User: An arginine stands out on one helix of the target, 4a-hydroxytetrahydrobiopterin dehydratase from Burkholderiales, offering both a positive charge and a long aliphatic stem. The binder is a nanobody, and both chains are numbered sequentially.

Target: MNAPHTSCDQHARVPVLDITAIATHLNRVPQWKIEDERLTRSFHFSTAAEAAVFVNRVAAMAESCNHHPRVDWWKRDVTLELYTHKSNGLTVRDFEFAETCDPLSEAIA

Starting nanobody: QVQLVESGGGLVQVGGSLRLSCVVSGSISSFAVMGWYRQAPGKRREMVADIFPRDITFYAGSVKGRFTISRDNAKKTSYLQMNNVKPEDTGVYYCRLLYRGSYWGQGTQVTVSS

Here is the predicted structure of the unmutated complex.
């Protein structure tokens, strides 16, 4: 039985963040930036196998949360772009996803 | 303050089985990602298994088919069932929790003997 607390698999429309809120959330994800109105970060891995593991973990999170980043994977480099299309803007869900991606990229063998 | 405590490590014979447990203390949601990692002497810490919300699981290729990750959200516990263990499975096994950051346990030693 899952707890009734905030689920990353929520179907309700989430409000678009204004510029002030975006700036505040960016402080918690300092390696991410706003590029072309998308929350973006590039990750570099020592091997393509490590990059593949990261991509698979991101895919699992995306399915678990019903929130899917754009994933651009080339060799040892992965770029993620986050946006909430249902809301037509950036939302807290984009930032929450980013906050999880950062530690998911760590300790990959 | 979230803390993770692993247990169940020890000596196990090749081909044998062992079950590791990781109890999370403190307030967390049932939507956290839990995982098991291991580190052999002189090697980098490597992912063994992850379990995501709605029990989506992933395994390292070297353990797929032999190890099973599971969790009990009511007990805030993750389990790693290790079957048909091999000498290469020897190492320190760490529980990991991803919940608004990353938390690690102190590790539990698993030693596979012939």
């Amino acid at each position: 039985m899952n707890a009734p607390h905030t689920s990353c698999d929520q179907h309700a429309r989430v409000p678009v963040l204004d510029i002030t809120a975006i700036a505040t959330h960016l402080n918690r994800v300092p390696q991410w930036k706003i590029e072309d109105e998308r929350l973006t970060r590039s990750f570099h891995f020592s091997t393509a196998a490590e990059a593949a593991v990261f991509v698979n973990r991101v895919a699992a999170m995306a399915e678990s949360c019903n929130h899917h980043p754009r994933v651009d994977w080339w060799k040892r480099d992965v770029t993620l772009e986050l946006y909430t299309h249902k809301s037509n803007g950036l939302t807290v869900r984009d930032f929450e996803f980013a906050e999880t991606c950062d530690p998911l990229s760590e300790a990959i063998a | 303050q979230v803390q993770l405590v692993e247990s169940g490590g020890g000596l196990v014979q090749v081909g044998g089985s062992l079950r590791l447990s990781c109890v999370v203390s403190g307030s967390i949601s049932s939507f956290a990602v839990m995982g098991w990692y291991r580190q052999a002497p002189g090697k980098r810490r490597e992912m063994v298994a992850d379990i995501f919300p709605r029990d989506i699981t992933f395994y390292a290729g070297s353990v797929k088919g032999r190890f099973t990750i599971s969790r009990d959200n009511a007990k805030k516990t993750s389990y790693l069932q290790m079957n048909n263990v091999k000498p290469e499975d020897t190492g320190v096994y760490y529980c990991r929790l991803l919940y608004r950051g990353s938390y690690w346990g102190q590790g539990t030693q698993v030693t596979v003997s012939s």

Where does this nanobody sit?

Model: The starting design has no reliable placement, so its contacts are unknown. All structures and binding effects here are computed, and none is measured.

User: The first candidate has S30I in CDR1. Does it outperform the starting design, our current lead?

Model: No, they are predicted to perform alike. The larger, hydrophobic side chain leaves the placement unresolved, and Ser30 stays.

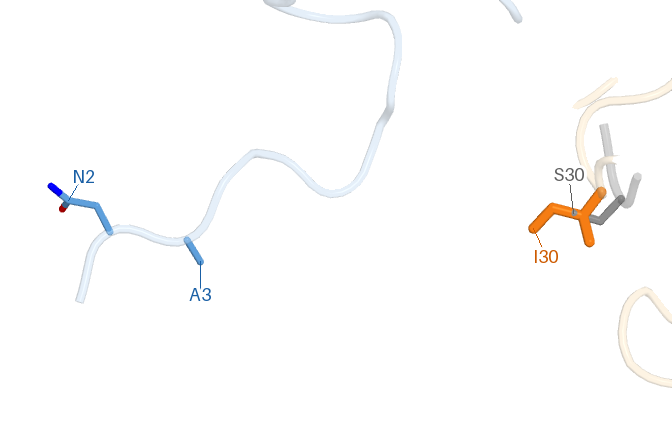
S30I near target Asn2 and Ala3, with the old side chain in gray, the new one in orange and target residues in blue. These views use one predicted model apiece and draw its polar contacts as dashes; the discussion ignores those that don't recur across predictions.

User: What is the expected affinity change for S102D in CDR3?

Model: A decrease. It adds a negative charge, but neither version docks reliably, so no contact explains the loss.

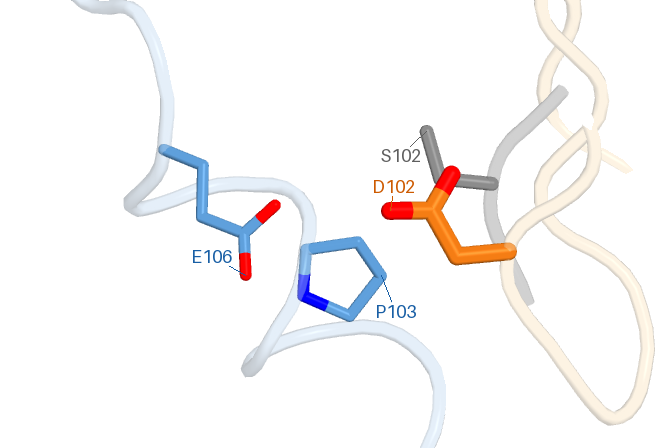
S102D with target Pro103 and Glu106.

User: Are F52M and R54K, together in CDR2, likely to harm binding?

Model: Yes, they are predicted to be harmful. One swaps a ring for a flexible chain and the other keeps a positive charge. Without a dependable pose, neither can be singled out.

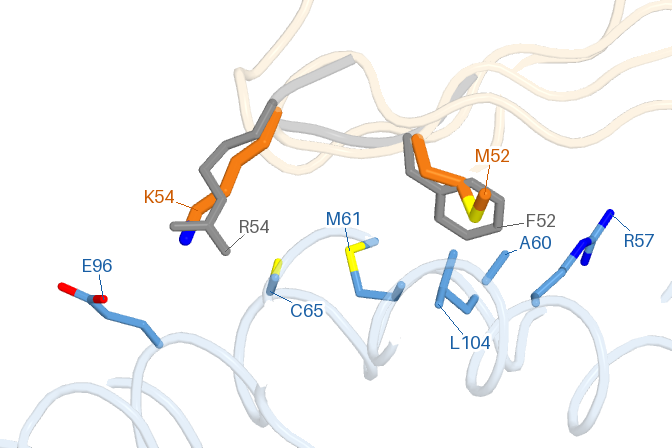
F52M and R54K with target Arg57, Ala60 and Met61.

User: Is F31M in CDR1, paired with S102V, likely to strengthen binding?

Model: No, the pair is predicted to weaken it. An aromatic ring and a hydroxyl are lost, and the nanobody remains unplaced.

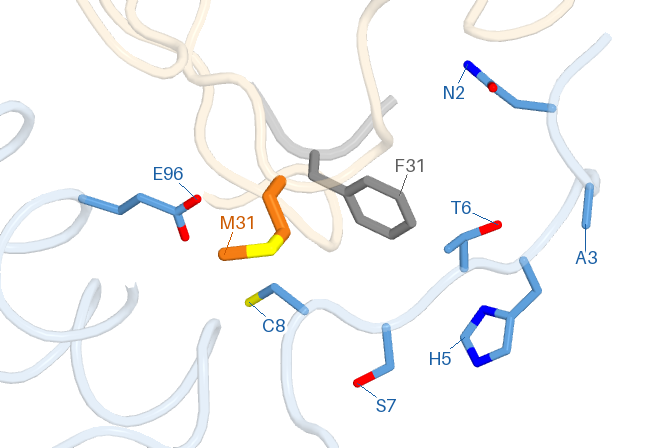
F31M with target Ser7, Cys8 and Glu96.

User: Does D50Y in CDR2 weaken or strengthen the grip?

Model: It weakens the modelled grip. A small acid becomes a bulky aromatic, with no trustworthy contacts to show why that hurts.

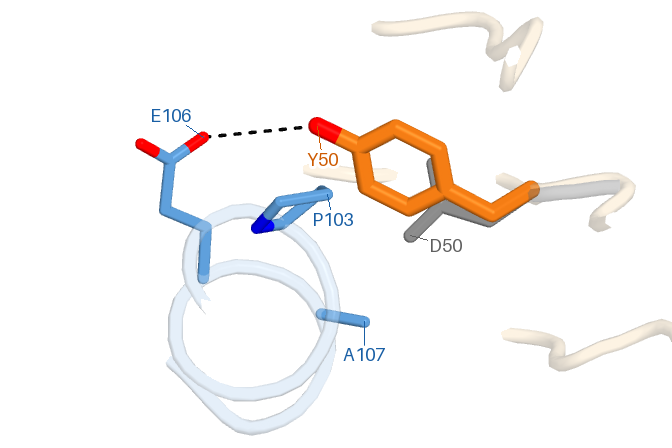
D50Y with target Pro103, Glu106 and Ala107.

User: Does R96K in CDR3 outperform the current lead?

Model: No, it is predicted to underperform despite keeping the charge. The pose is still uncertain, and so is the cause.

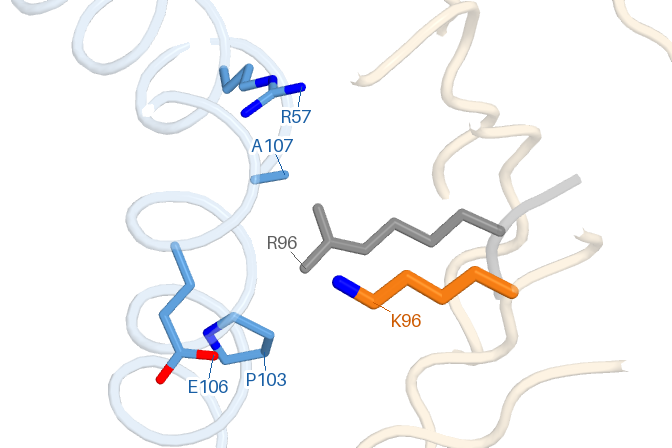
R96K with target Arg57, Pro103 and Glu106.

User: What affinity change is expected from V33T in CDR1 with F52W?

Model: A decrease. The pair adds a hydroxyl and enlarges a ring without settling the pose. The starting design remains the current lead.

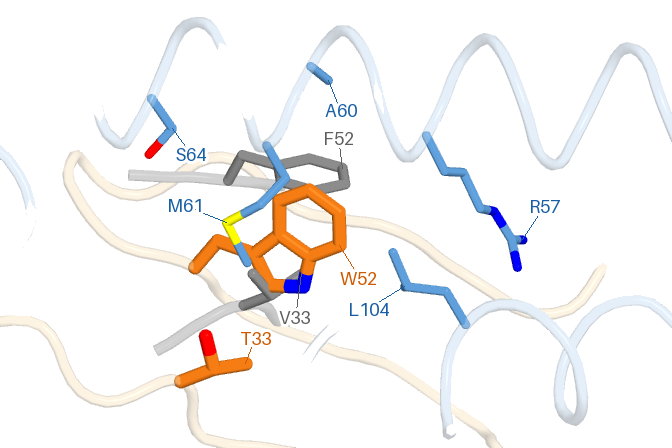
F52W, from the candidate that also has V33T, with target Arg57, Ala60 and Met61.

User: Is Y99Q, in CDR3, likely to be harmful?

Model: No, it is predicted to be beneficial, and the nanobody now takes a definite position. Its Gln99 only grazes target Glu99, Thr100 and Pro103, so removing the bulky tyrosine may matter more than anything glutamine adds. This becomes the current lead.

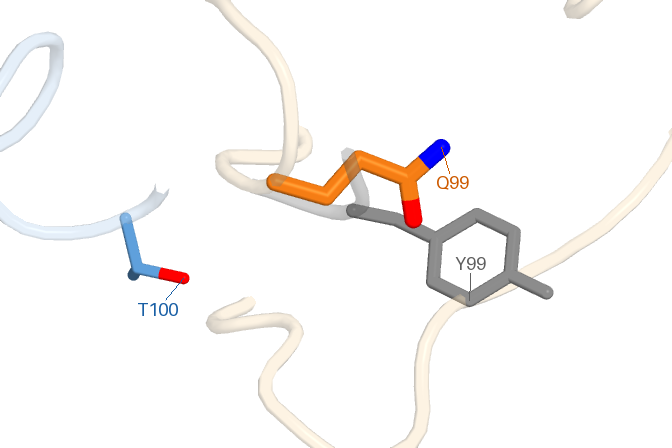
Y99Q with target Thr100.

User: Binder Phe31 rests against target Cys8, Cys65, Glu96 and Phe97, while binder Ser102 hydrogen-bonds to target Glu106. Is F31L with S102M likely to strengthen binding?

Model: No, it is predicted to weaken it greatly, and the defined pose is lost. Leucine may fill the space less well than a flat ring, and methionine cannot replace the hydroxyl's bond. Either could be responsible.

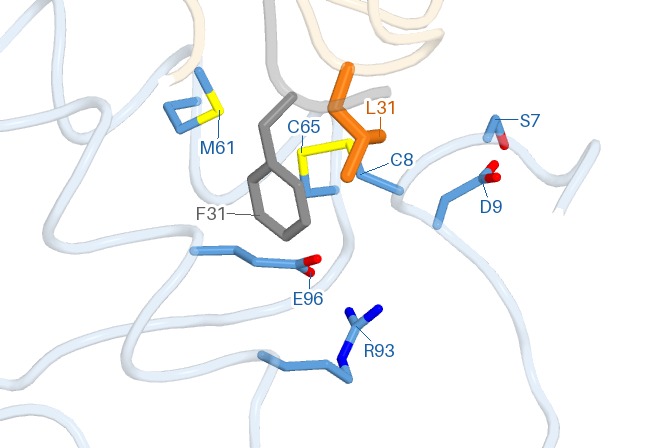
F31L with target Cys8, Met61, Cys65 and Glu96.

User: Binder Phe52 lies against target Arg57, Ala60, Met61 and Leu104. Does F52S weaken or strengthen the grip?

Model: It sharply weakens the predicted grip, leaving no reliable placement. Serine is probably too small and polar to cover this largely hydrophobic patch. The earlier methionine and tryptophan candidates also lose ground, though each carries a second substitution.

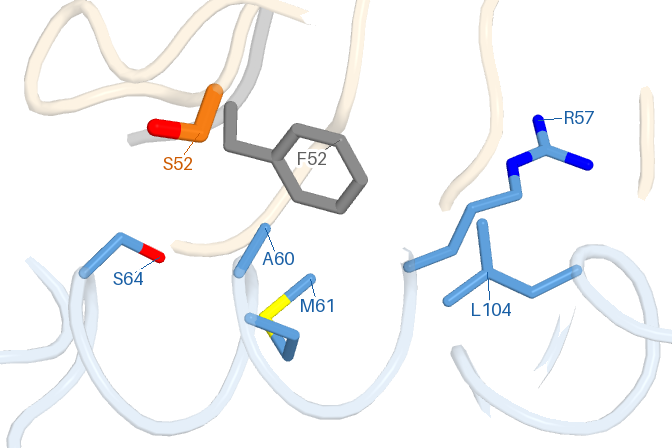
F52S with target Arg57, Ala60, Met61 and Leu104.

User: Binder Arg54 forms a salt bridge with target Asp9 and touches Ser64. Binder Arg100 lies against target Arg28. Does R54N with R100Y outperform the current lead?

Model: Yes, it is predicted to outperform it by a wide margin, and both substitutions carry forward. Asn54 keeps the Ser64 contact but gives up the salt bridge, while Tyr100 meets target Arg28 and Glu99. Binder Ile56 moves from target Glu63 and Ser64 to Ala60, and binder Tyr37 loses a hydrogen bond to target Arg57. Relief of repulsion between Arg100 and Arg28 is a plausible reason, though neither substitution is tested alone.

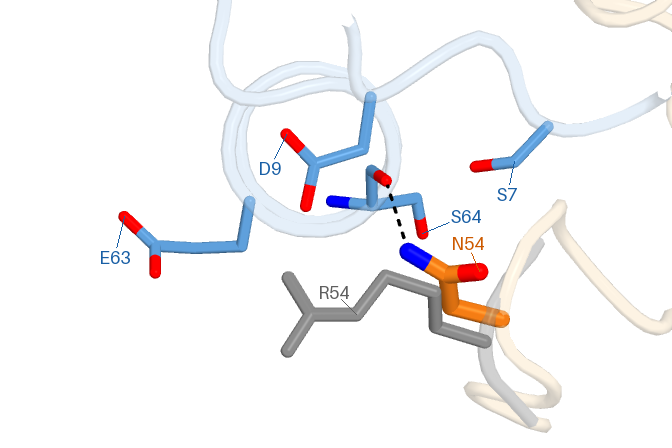
R54N with target Asp9, Glu63 and Ser64.

User: Binder Ser30 touches target Ser7 and Cys8, and Ile56 now touches Ala60. What affinity change is expected from S30L with I56Q?

Model: A large decrease, with no dependable pose. Leucine might crowd the target's N-terminal loop, or glutamine might suit the alanine's methyl group poorly.

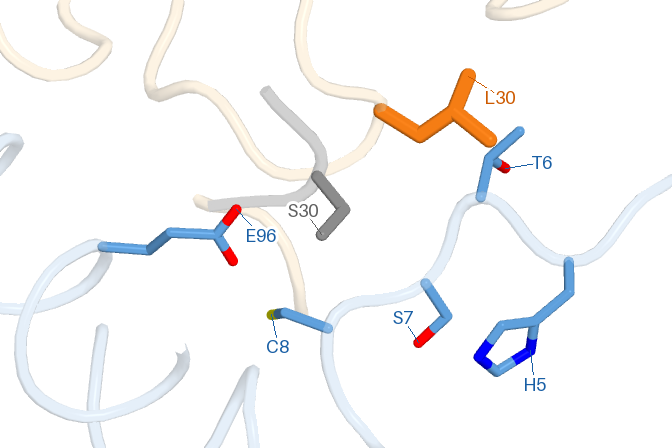
S30L with target Ser7, Cys8 and Glu96.

User: Binder Pro53, in CDR2, nestles against target Cys8, Met61 and Ser64. Is P53A likely to be harmful?

Model: Yes, the prediction is that it is very harmful. Ala53 only brushes Ser64, and the nanobody shifts. Binder Tyr100 gains target Glu96, but Ser30 loses target Ser7, and Phe31 loses target Met61 and Arg93. Alanine may be too small to hold this part of the interface in place.

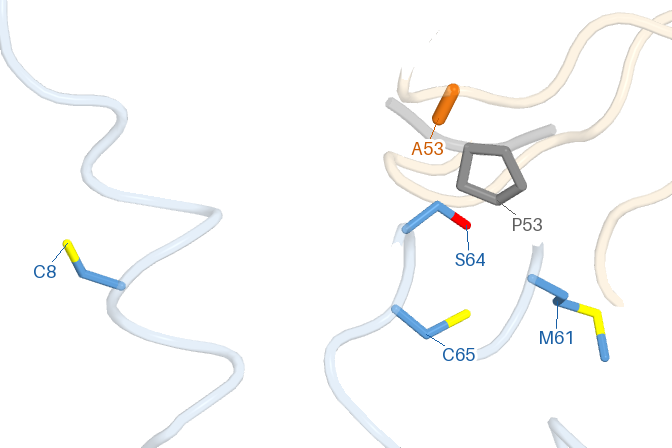
P53A with target Cys8, Met61, Ser64 and Cys65.

User: Is P53Q at that same position likely to strengthen binding when paired with Y100E, which replaces the ring against target Arg28 and Glu99?

Model: No, binding is predicted to be far weaker, and the pose becomes uncertain. Glutamate could attract Arg28, but it also brings like charge toward target Glu99 and gives up the ring's surface. Losing the proline's contacts may contribute too.

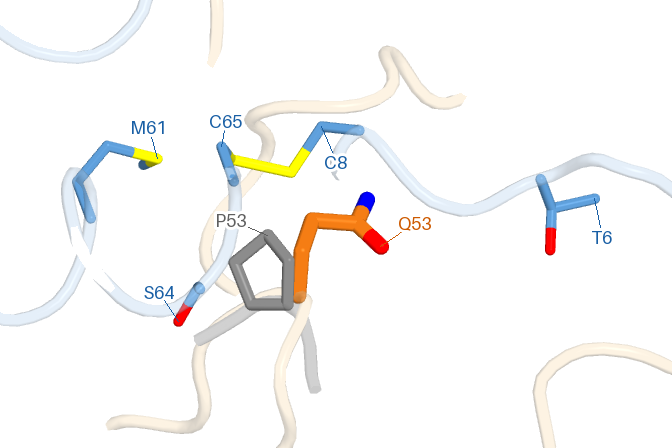
P53Q with target Cys8, Met61 and Ser64.

User: Binder Asp50 forms a salt bridge with target Arg57. Does D50G, combined with S30L beside target Ser7 and Cys8, weaken or strengthen the grip?

Model: It greatly weakens the computed grip, and no clear placement survives. Glycine cannot make the salt bridge, which is a likely cost. However, S30L appears in another poor candidate, so the blame cannot go to D50G alone.

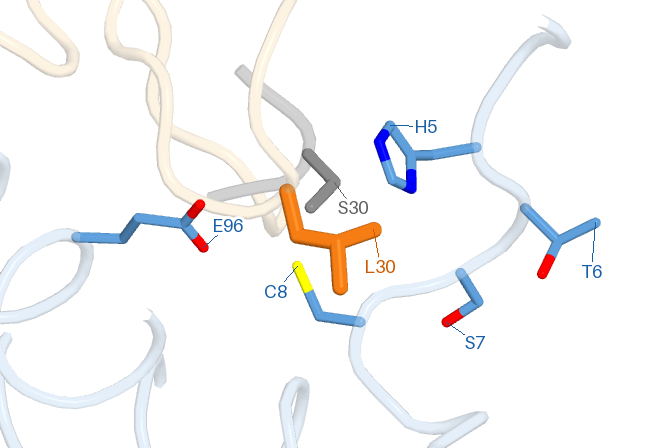
S30L with target Thr6, Ser7 and Cys8.

User: Binder Ile56 contacts target Ala60, while binder Arg96 just skims target Pro103, Glu106 and Ala107. Does I56K with R96Y outperform the current lead?

Model: No, it is predicted to fall far short. Tyr96 hydrogen-bonds to target Arg57 and touches Ala107, but Lys56 finds no steady partner. The pose shifts, bringing binder Arg44, Met47 and Phe31 to target Glu50, Val53 and Thr100, respectively. Meanwhile, Ser30 leaves target Ser7 and Cys8, and Phe31 leaves Cys65. The new contacts apparently do not make up for disturbing CDR1.

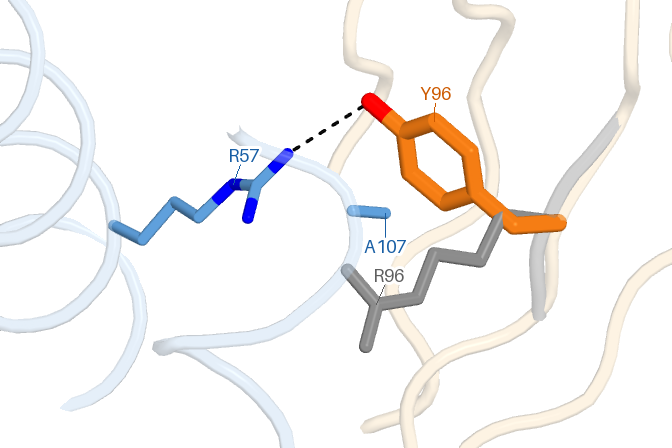
R96Y with target Arg57 and Ala107.

User: The binder's Thr57, in CDR2, has no stable contact with the target. What affinity change is expected for T57A?

Model: An increase, making this the current lead. Ala57 has no steady target partner either, so the contacts do not explain the gain.

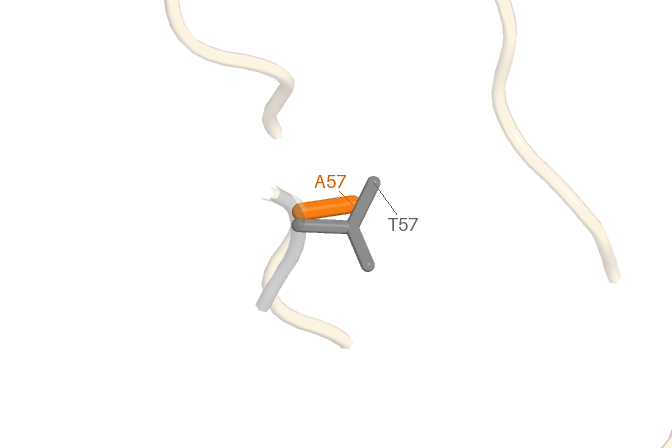
T57A, with no target residue close enough to be drawn.

User: Binder Ser30 touches target Ser7 and Cys8, and Pro53 now touches Cys8, Met61, Ser64 and Cys65. Is S30I with P53R likely to be harmful?

Model: No, it is predicted to be beneficial, and both carry forward. Ile30 contacts Ser7 and Cys65, while Arg53 only grazes target Thr6, Cys8 and Ser64. Binder Phe31 gains target His67 but loses Cys8 and a backbone hydrogen bond to Thr100, which binder Val33 also leaves.

Isoleucine may take over some of the proline's packing near Cys65, so proline is evidently not indispensable. Still, S30I alone makes no predicted difference in the starting design, and P53R is never isolated, so the credit belongs to the pair.

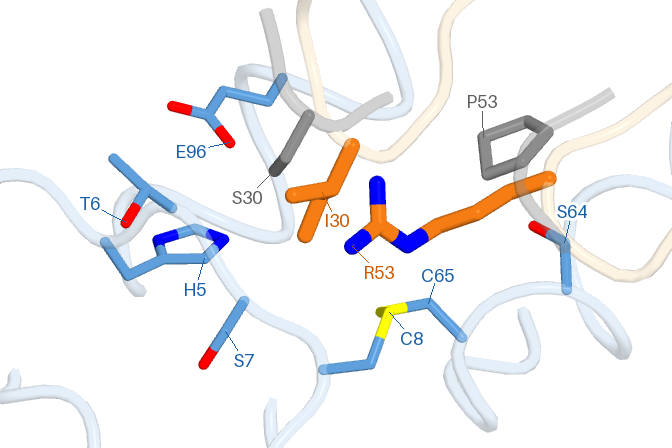
S30I and P53R with target Thr6, Ser7, Cys8, Ser64 and Cys65.

User: With Ile30 against target Ser7 and Cys65, and Tyr100 against target Arg28 and Glu99, is I30P with Y100M likely to strengthen binding?

Model: No, it is predicted to weaken it greatly. Pro30 reaches target Cys8, Cys65, Arg93 and Glu96, but Met100 retains only Glu99, and binder Asp50 fits less closely against target Arg57. Losing the ring beside Arg28 may be costly, or proline may constrain CDR1 unfavorably.

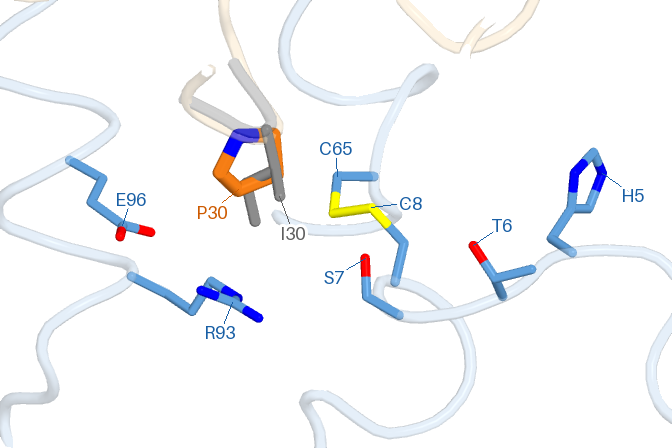
I30P with target Cys8, Cys65, Arg93 and Glu96.

User: Which design is best overall?

Model: The one carrying S30I, P53R, R54N, T57A, Y99Q and R100Y. It is predicted to bind far better than the start, with a confidently modelled interface.

Final nanobody: QVQLVESGGGLVQVGGSLRLSCVVSGSISIFAVMGWYRQAPGKRREMVADIFRNDIAFYAGSVKGRFTISRDNAKKTSYLQMNNVKPEDTGVYYCRLLQYGSYWGQGTQVTVSS

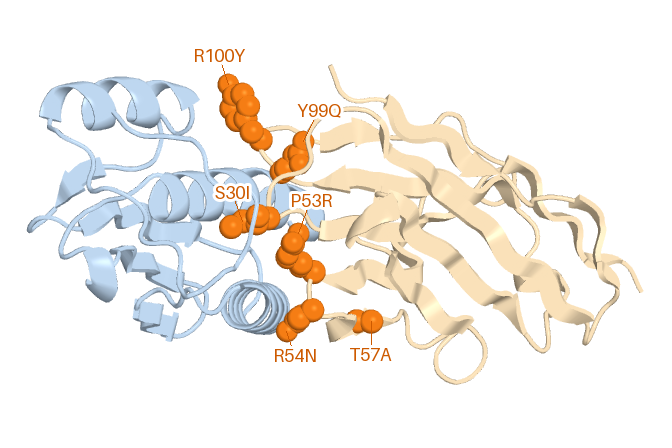
The whole final complex, with the target in pale blue, the binder in pale orange and side chains that differ from the start as orange spheres.

User: What does this target want from a binder?

Model: The predictions favor aromatic cover of its helices around one charge pair, binder Asp50 with target Arg57. Binder Phe52 covers target Arg57, Ala60 and Met61, with Phe58 alongside on Asn56, Arg57 and Ala60. Binder Phe31 fills the space lined by target Met61, Cys65, His67, Arg93, Glu96 and Phe97, and binder Tyr100 lies against target Arg28 and Glu99.

Around these, the favored design puts hydrophobic side chains at binder positions 30, 56 and 98, facing target Cys65, Ala60 and the Pro103 and Leu104 pair, respectively. It also has a neutral Asn54 beside target Ser64. Phe58 and Leu98 are never varied, and much of the other evidence comes from paired substitutions.

The clearest predicted things to avoid are serine at binder position 52, alanine at 53 and tyrosine at 99. More tentatively, the predictions favor keeping the rings at 31 and 100 and the acid at 50, while avoiding leucine at 30, polar side chains at 56 and a positive charge facing target Arg28.